The target is a beta/gamma crystallin 'Greek key' domain-containing protein from Polyangium jinanense.

Target sequence: MKAGWMGLVACSALGFAAQAQAQTCAYMFQGVNFGGEVLEVQDGDQVPAMGSWNNRVSSVKVAEKCELYVFDAVSYLGEDNRLGAPEIPDLGPWKNRISSYYCICSPGRARD

Starting minibinder sequence: VAAELSEEARAALRQMMRERNGEYADVEDEEDFEAVFEQLLAAVAAEAAAAGGRSSRAAQFSYIYDRLERKMRRRLEFLRRRRERRR

This is the structural model for those sequences.
């Protein structure tokens, strides 16, 4: 069953989408100018250790109404930075320094 | 290894952080508050000890307070917003 109840799809499809939908919060890239491998960050993600991505992020895109908080130590420790610009093609002083992060979005108006 | 804060200093910091973040008083916020306080205090105290060079307890306390306040506020606010989105 793909959509749940067929008779109410037009009216109730929004309810299912609101409950199951993951909202993209940011994209992280290993190369500058959004190059190289990409990592999708979802709304509400908290990542205390980045594994193979540790100290490898060079650029980011942050979705509208979302904030990406990055840290230069694991477990959200060390120096922190709030990234909210929609496109940051070169993290500059933060290039290859991100060791943990979390990301959060404001609720969308359409969800109402 | 971080220098141990006195029990009185830890209690003072906990109370100060609670006053700065008093709107997080319900049961779910209380559990987050205690876990975050313990984690961040341990980390900030370790940073203070590793840095060395602080010769007075007042200077060490001020360093810990300033860093702890900012980190706690950001972390607690994130956890609250994340919890609200789960609803």
């Amino acid at each position: 069953m793909k959509a749940g109840w067929m008779g109410l799809v037009a009216c109730s499809a929004l309810g299912f989408a609101a409950q199951a939908q993951a909202q993209t919060c940011a994209y992280m890239f290993q190369g500058v100018n959004f190059g190289g491998e990409v990592l999708e960050v979802q709304d509400g993600d908290q990542v205390p250790a980045m594994g193979s991505w540790n100290n490898r992020v060079s650029s980011v895109k942050v979705a509208e109404k979302c904030e990406l908080y990055v840290f230069d130590a694991v477990s959200y420790l060390g120096e922190d930075n709030r990234l909210g610009a929609p496109e940051i093609p070169d993290l500059g002083p933060w290039k290859n320094r991100i060791s943990s992060y979390y990301c959060i979005c404001s609720p969308g108006r359409a969800r109402d | 290894v971080a220098a141990e804060l006195s029990e009185e200093a830890r209690a003072a910091l906990r109370q100060m952080m609670r006053e700065r973040n008093g709107e997080y008083a319900d049961v779910e916020d209380e559990e987050d508050f205690e876990a975050v306080f313990e984690q961040l205090l341990a980390a900030v105290a370790a940073e203070a000890a590793a840095a060395g060079g602080r010769s007075s307890r007042a200077a060490q306390f001020s360093y810990i307070y300033d860093r702890l306040e900012r980190k706690m506020r950001r972390r607690l606010e994130f956890l609250r917003r994340r919890r609200e989105r789960r609803r």

All structures here are computed, and the effects on binding are estimates drawn from them, with no experimental test.

The first variant makes the swap R81A in the binder's third helix, where R81 forms a salt bridge with target E67 and rests against target I104. The change is predicted to hurt binding. The variant has no reliable placement on the target, probably because alanine supplies neither the charge nor the reach of arginine. The starting design remains the parent, the best design so far and the one on which the next variant is built.

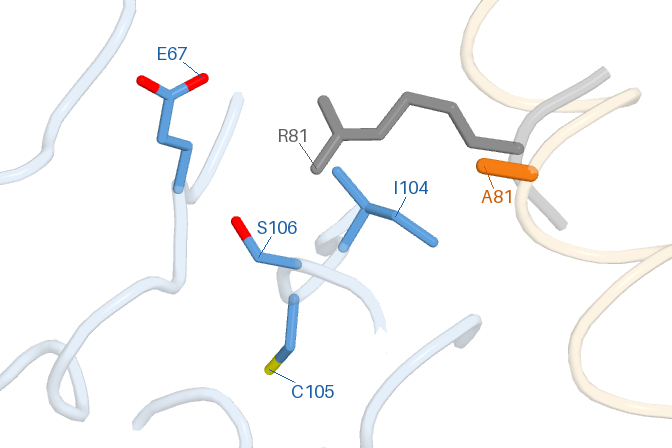
R81A is shown with the old side chain in gray, the new one in orange, and target E67, I104, C105 and S106 in blue. In every panel, a dashed line is a polar contact in that particular model; the text goes by what most predictions agree on, which may be fewer bonds.

Next comes A42P, at a position in the binder's second helix with no lasting target contact. When the swap is evaluated for its effect on binding, the computed call is favorable. Proline makes no lasting contact either, so the contacts do not explain the gain, though its rigid ring may adjust the shape of the helix. A42P joins the parent.

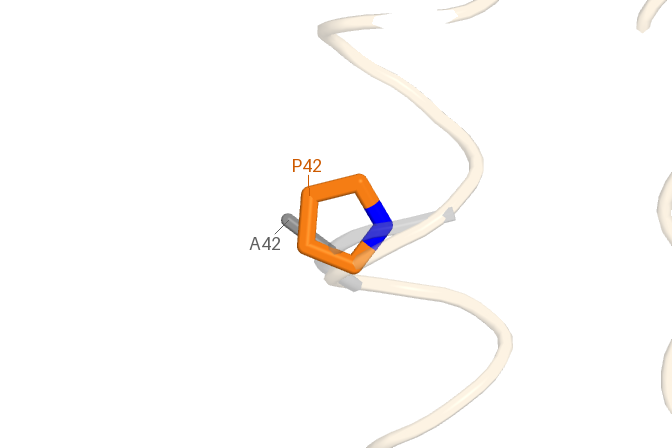
A42P is shown with no target residue near enough to draw.

Q39I, E47K and R67A arrive together. Binder Q39 grazes target S75 and Y76, binder E47 and R67 both hydrogen-bond to the backbone of target G78, and R67 also pairs with target E79. The combination is predicted to be unfavorable for binding, and it is dropped. No dependable bound arrangement emerges. Losing polar links to this target loop is a plausible cause, but no single swap can be blamed.

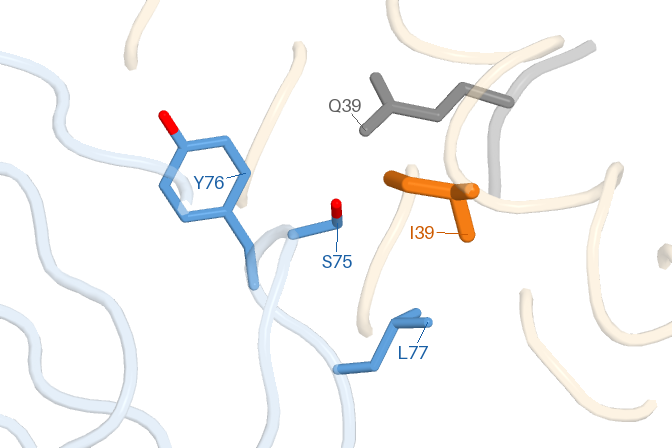
Q39I is shown beside target S75, Y76 and L77.

F78S replaces a ring on the binder's third helix that lies against target G44, Q46, Y102 and I104. The change is expected to hurt binding badly, and the model cannot settle where the variant sits. Small, polar serine probably leaves bare a surface that phenylalanine covers well. The parent keeps F78.

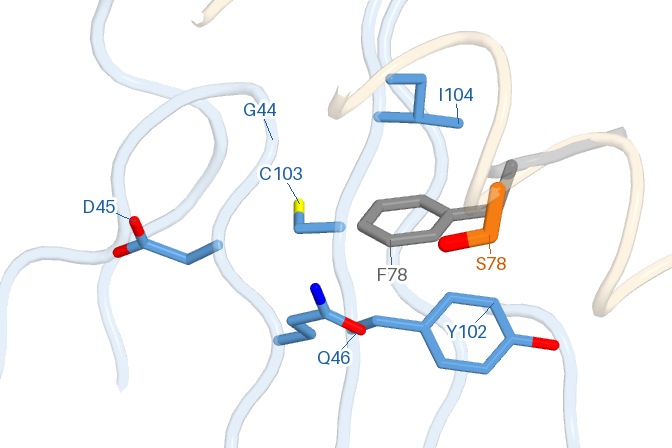
F78S, laid onto the parent's pose, is shown with target G44, Q46, Y102 and I104.

E47D and R85T shorten two binder side chains: E47, which hydrogen-bonds to the backbone of target G78, and R85, which forms a salt bridge with target D43. Evaluated for binding, the pair gets a neutral prediction. Both new residues only brush their old partners, and binder R67 also loses its hydrogen bond to target G78. These links seem to be worth little here, perhaps because water competes for them. The parent is unchanged.

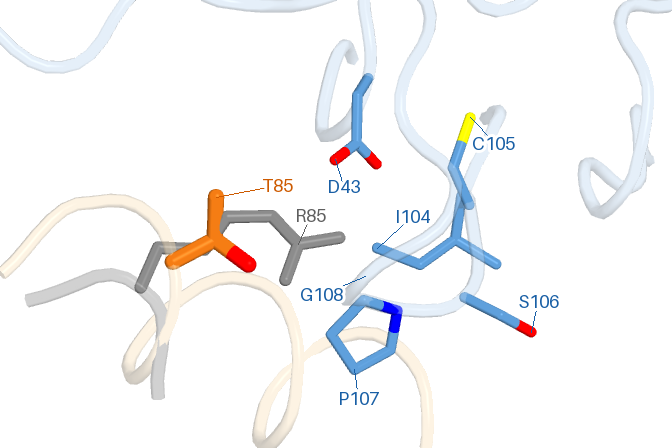
R85T is shown near target D43, I104, C105 and P107.

R74W alters a third-helix arginine that leans on target Y69 and pairs with target D80, while lying close to the positive charge of target R82. The swap is predicted to be strongly favorable for binding. Tryptophan spreads across target Y69, D80, N81 and R82. Its binder neighbors gain contacts too: R70 presses on target D80, R75 makes a backbone hydrogen bond to target Y102, and F78 reaches target C103. A broad, neutral ring likely covers these strands better while removing a charge repulsion, more than repaying the lost salt bridge. R74W is carried forward.

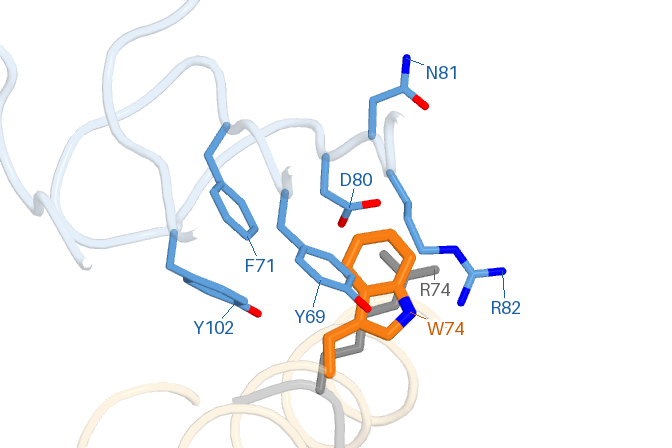
R74W is shown among target Y69, F71, D80, N81, R82 and Y102.

E47D returns, now paired with R85K. In the parent, binder E47 bonds to the backbone of target G78, while binder R85 lies against target D43 and P107 and forms a salt bridge with D43. The change is predicted to help binding. D47 only skims G78, but K85 keeps the salt bridge, touches target I104 and hydrogen-bonds to the backbone of target C105. The contacts suggest that lysine fits this spot well, although neither swap is tested alone. Both enter the parent.

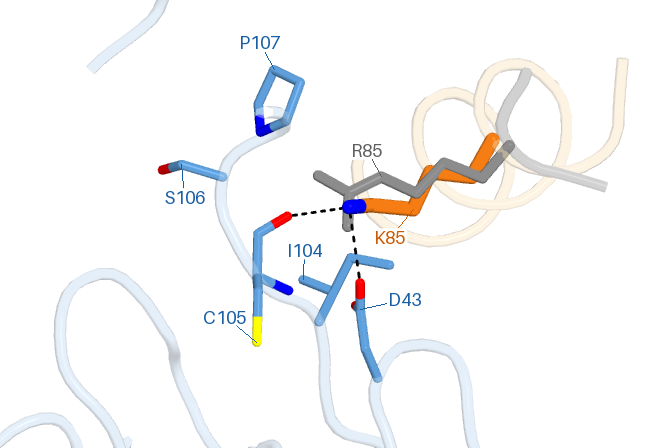
R85K is shown with target D43, I104, C105, S106 and P107.

Another variant combines Q15R, A43G and R82L. Binder Q15 has no regular target partner, binder A43 rests on target L77, and binder R82 lies against target G44 and Q46, with a hydrogen bond to the G44 backbone. The computed verdict on binding is favorable, and all three swaps are kept. R15 stays out of contact, G43 scarcely meets L77, and L82 just grazes target G44, Q46 and I104. Binder D47, however, gains a hydrogen bond to the backbone of target G78. The smaller side chains may let the helices settle differently, but the contacts do not clearly account for the gain.

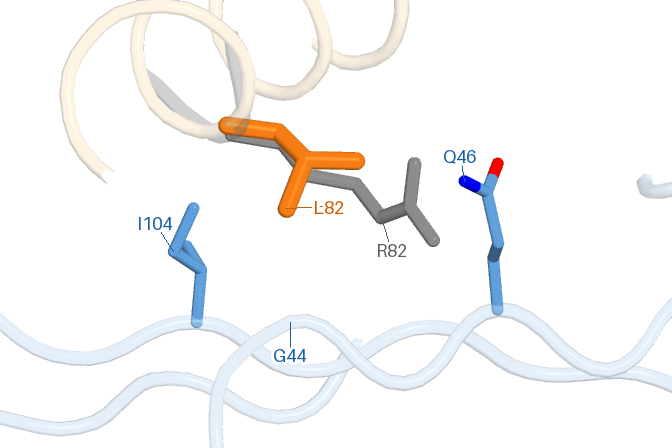
The binder's R82L swap is shown beside target G44, Q46 and I104.

A51K puts a long, positive side chain at a second-helix position with no stable target contact. The swap is predicted to be neutral for binding. K51 does form a salt bridge with target E79, but the attraction may only offset the cost of shedding water and holding a flexible side chain still. An added contact need not mean a better design, and the parent keeps A51.

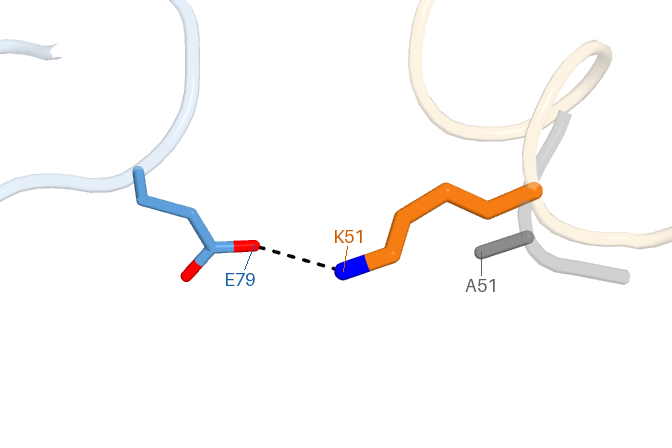
A51K is shown with target E79.

Y24L changes a binder loop residue that does not consistently touch the target. The change is modelled as neutral for binding and is not kept. Leucine is equally uninvolved, which probably explains why removing the ring matters so little.

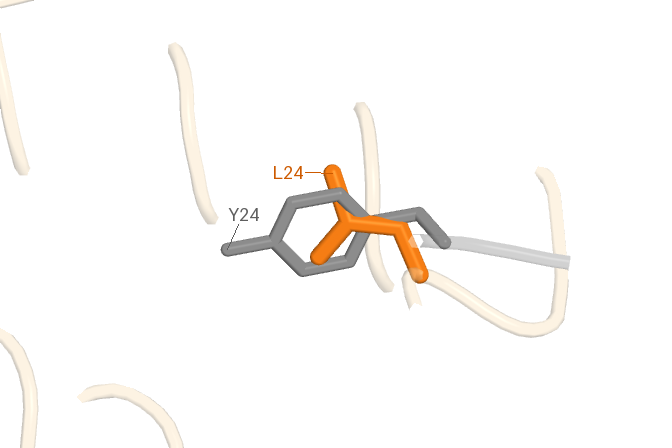
Y24L is shown with no target residue in drawing range.

E31R reverses a charge on the binder's second helix, at a site with no steady partner on the target. Its predicted effect on binding is judged neutral. Arginine finds no partner either, suggesting that extra positive charge here does little for an interaction with the target's acidic residues. E31 stays.

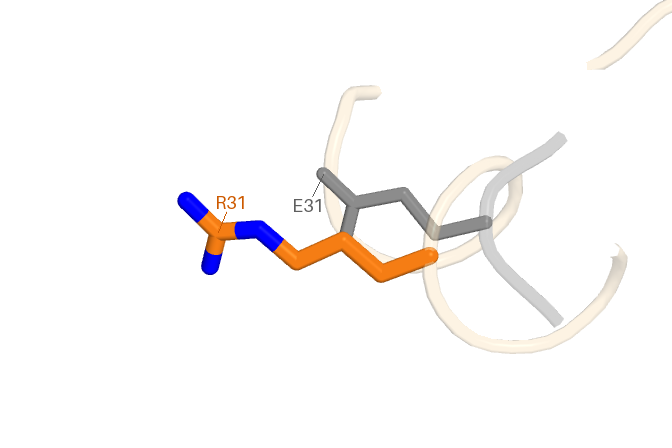
E31R is shown without target residues, as none lies close enough.

V44A and F78I both trim hydrophobic side chains. Binder V44 lightly touches target L77, while binder F78 covers target G44, Q46, Y102 and I104. The pair is predicted to be highly unfavorable for binding and is discarded. The variant yields no trustworthy pose. Given the result for F78S, a likely reason is that branched isoleucine cannot stand in for a flat ring, though V44A may contribute.

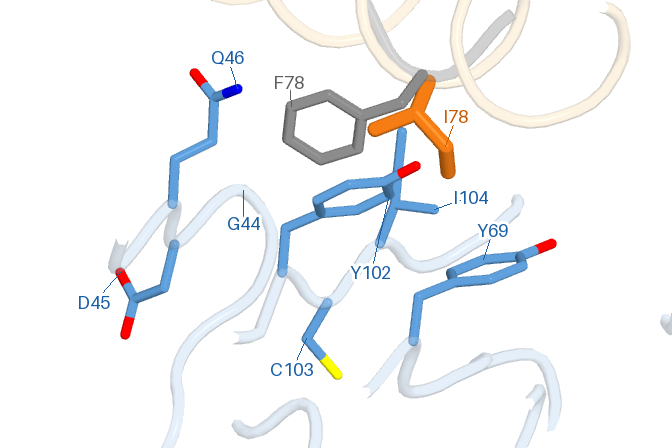
F78I is shown among target G44, Q46, Y69, Y102 and I104.

M16R falls in the binder's first helix, where methionine makes no persistent contact with the target. The change is expected to be neutral for binding. Arginine also remains out of contact, consistent with this helix lying outside the interface, and the parent retains M16.

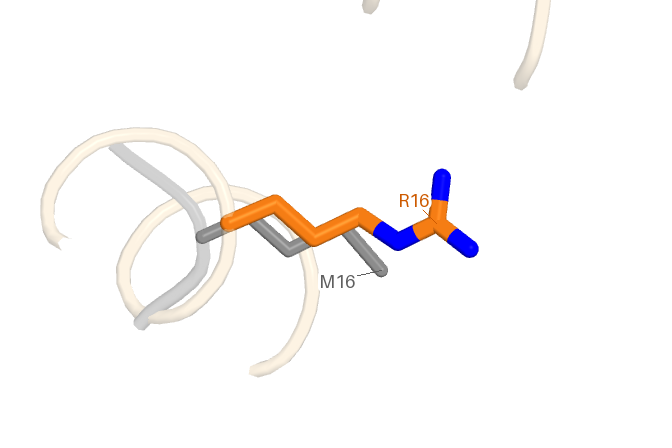
M16R is shown with no target residue close enough to include.

R75M replaces a third-helix arginine that hydrogen-bonds to target Q46, lies along target Y76 and Y102, and makes a backbone hydrogen bond to Y102. On evaluation, the prediction for binding is unfavorable. Methionine preserves the tyrosine contacts and the backbone bond, but loses the bond to Q46. Elsewhere, binder K71 gains a hydrogen bond to the backbone of target Y76, and binder Q39 loses its bond to the backbone of target S75. The position seems to need arginine's polar tip as well as its long stem, so R75 stays.

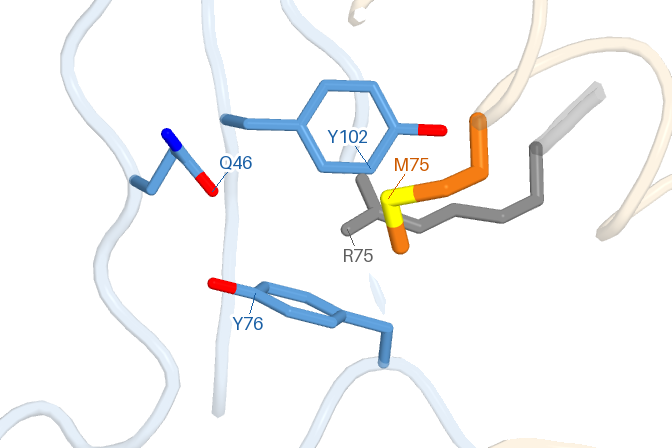
R75M is shown with target Q46, Y76 and Y102.

R67H, R70H and F78S all lie along the binder's third helix. R67 pairs with target E79, R70 presses against and pairs with target D80, and F78 occupies the patch around target Y102 and I104. The set is predicted to be very unfavorable for binding and is rejected. No convincing complex is found. F78S was already very damaging alone in an earlier parent, so this says little about the histidines, although their mostly neutral rings would be poor salt bridge partners.

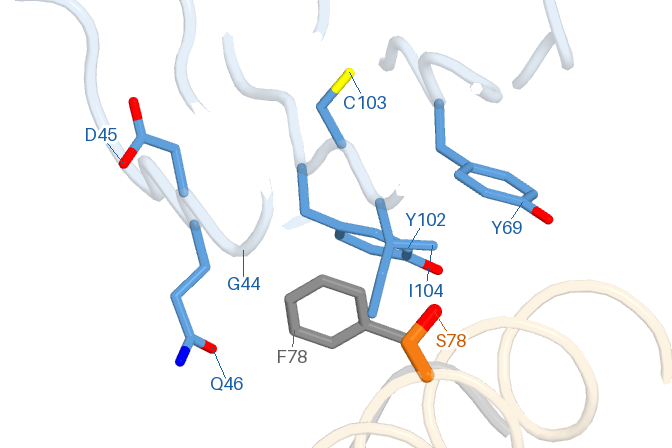
F78S, with this variant overlaid on the parent's pose, is shown near target G44, Q46, Y69, Y102 and I104.

R75V comes with R86W. Binder R75 engages target Q46, Y76 and Y102, whereas binder R86 has no lasting contact. The change is predicted to hurt binding severely, and the variant cannot be placed with confidence. Valine is probably too short to lie along the tyrosines, and its side chain cannot hydrogen-bond to Q46, but an effect of the added tryptophan cannot be excluded. Neither swap is kept.

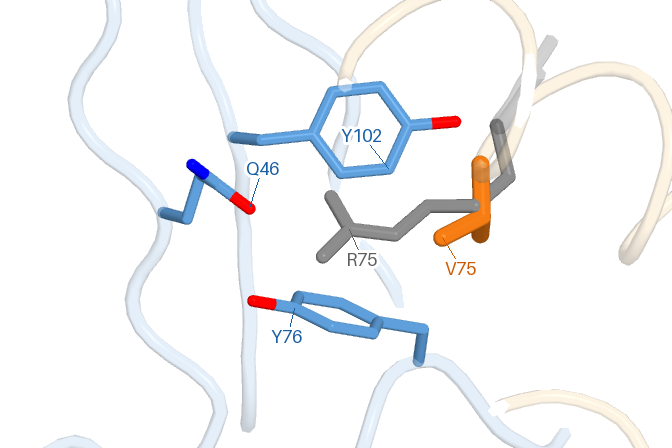
R75V is shown beside target Q46, Y76 and Y102.

V1N and A9T alter the binder's N-terminus and first helix, at positions with no regular target contact. Assessed for binding, they receive a computed call of neutral. The new residues likewise find no partners, which is the likely reason, and the parent stays as it is.

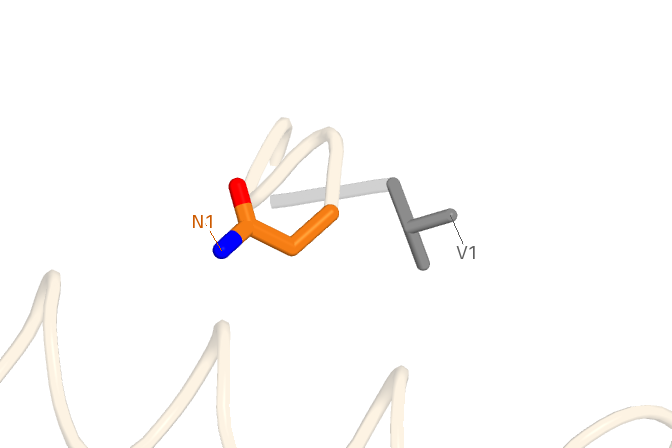
V1N is shown with the parent laid onto the new pose and no target residue near enough to draw.

R67L, R75Q and R86M remove three binder arginines. R67 pairs with target E79, R75 engages target Q46, Y76 and Y102, and R86 has no steady partner. The combination is predicted to be strongly unfavorable for binding and is set aside. L67 loses the salt bridge and merely brushes target D80, while M86 remains out of contact. Q75 still touches the tyrosines but lacks the hydrogen bonds to Q46 and Y102. Binder K71 gains a bond to the backbone of target Y76, apparently too little to make up for the combined losses.

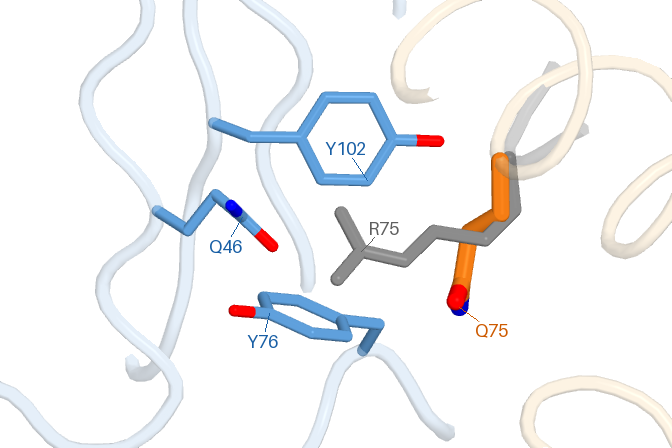
R75Q is shown against target Q46, Y76 and Y102.

R75K, F78L and R81K each preserve charge or hydrophobic character. Binder R75 and F78 share the surface around target Q46 and Y102, while binder R81 now rests on target I104 and hydrogen-bonds to the backbone of target C105. The change is predicted to hurt binding greatly, with no reliable pose, and the parent stands. The swaps cannot be separated, but together they suggest that side-chain shape and hydrogen-bond geometry matter here beyond broad chemical class.

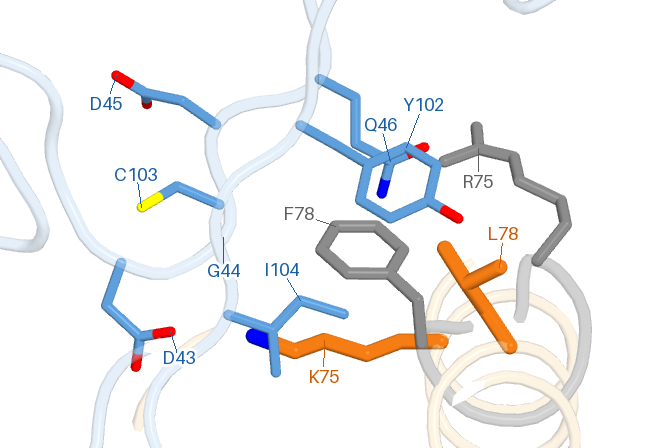
F78L and R75K are shown with target G44, Q46, Y102 and I104.

The best design overall carries Q15R, A42P, A43G, E47D, R74W, R82L and R85K, and it is predicted to bind far better than the start, with a confidently modelled interface.

Final sequence: VAAELSEEARAALRRMMRERNGEYADVEDEEDFEAVFEQLLPGVAADAAAAGGRSSRAAQFSYIYDRLERKMRWRLEFLRRLREKRR

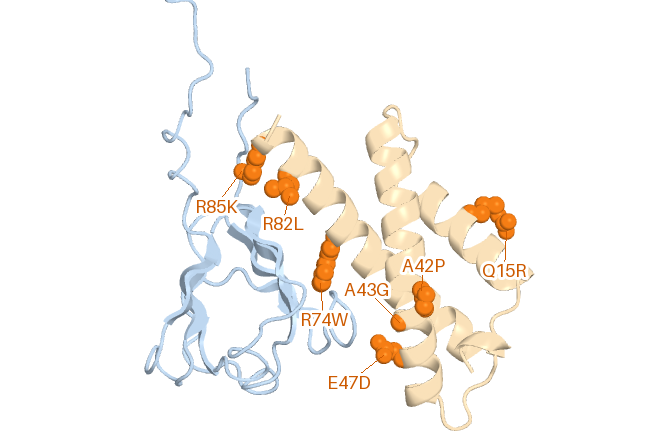
The final complex is shown with the target in pale blue, the binder in pale orange, and side chains that differ from the start as orange spheres.

Against this target, the predictions favor a helix that lays W74, R75 and F78 across the target's strands. Binder position 74 does much better with a broad, neutral aromatic ring than with arginine, as it faces target Y69 and the positive R82. Position 75 favors arginine, which both lies along target Y76 and Y102 and hydrogen-bonds to target Q46. Position 78 favors phenylalanine against target G44, Q46, Y102 and I104. Every variant that replaces R75 or F78 is predicted to bind less well.

Around this center, the models favor long, positive binder side chains: R67 toward target E79, R70 and K71 toward target D80, R81 along target I104 and C105, and K85 toward target D43 and the C105 backbone. Of these, only R81 is tested alone. From the second helix, binder Q39 and D47 add hydrogen bonds to the backbone of target S75 and G78.

The predictions argue against shrinking binder F78 or R81, removing the polar tip of R75, or assuming that similar residues are interchangeable at the center. Swaps away from the interface mostly leave predicted binding unchanged, although A42P shows that a residue can matter without steadily touching the target.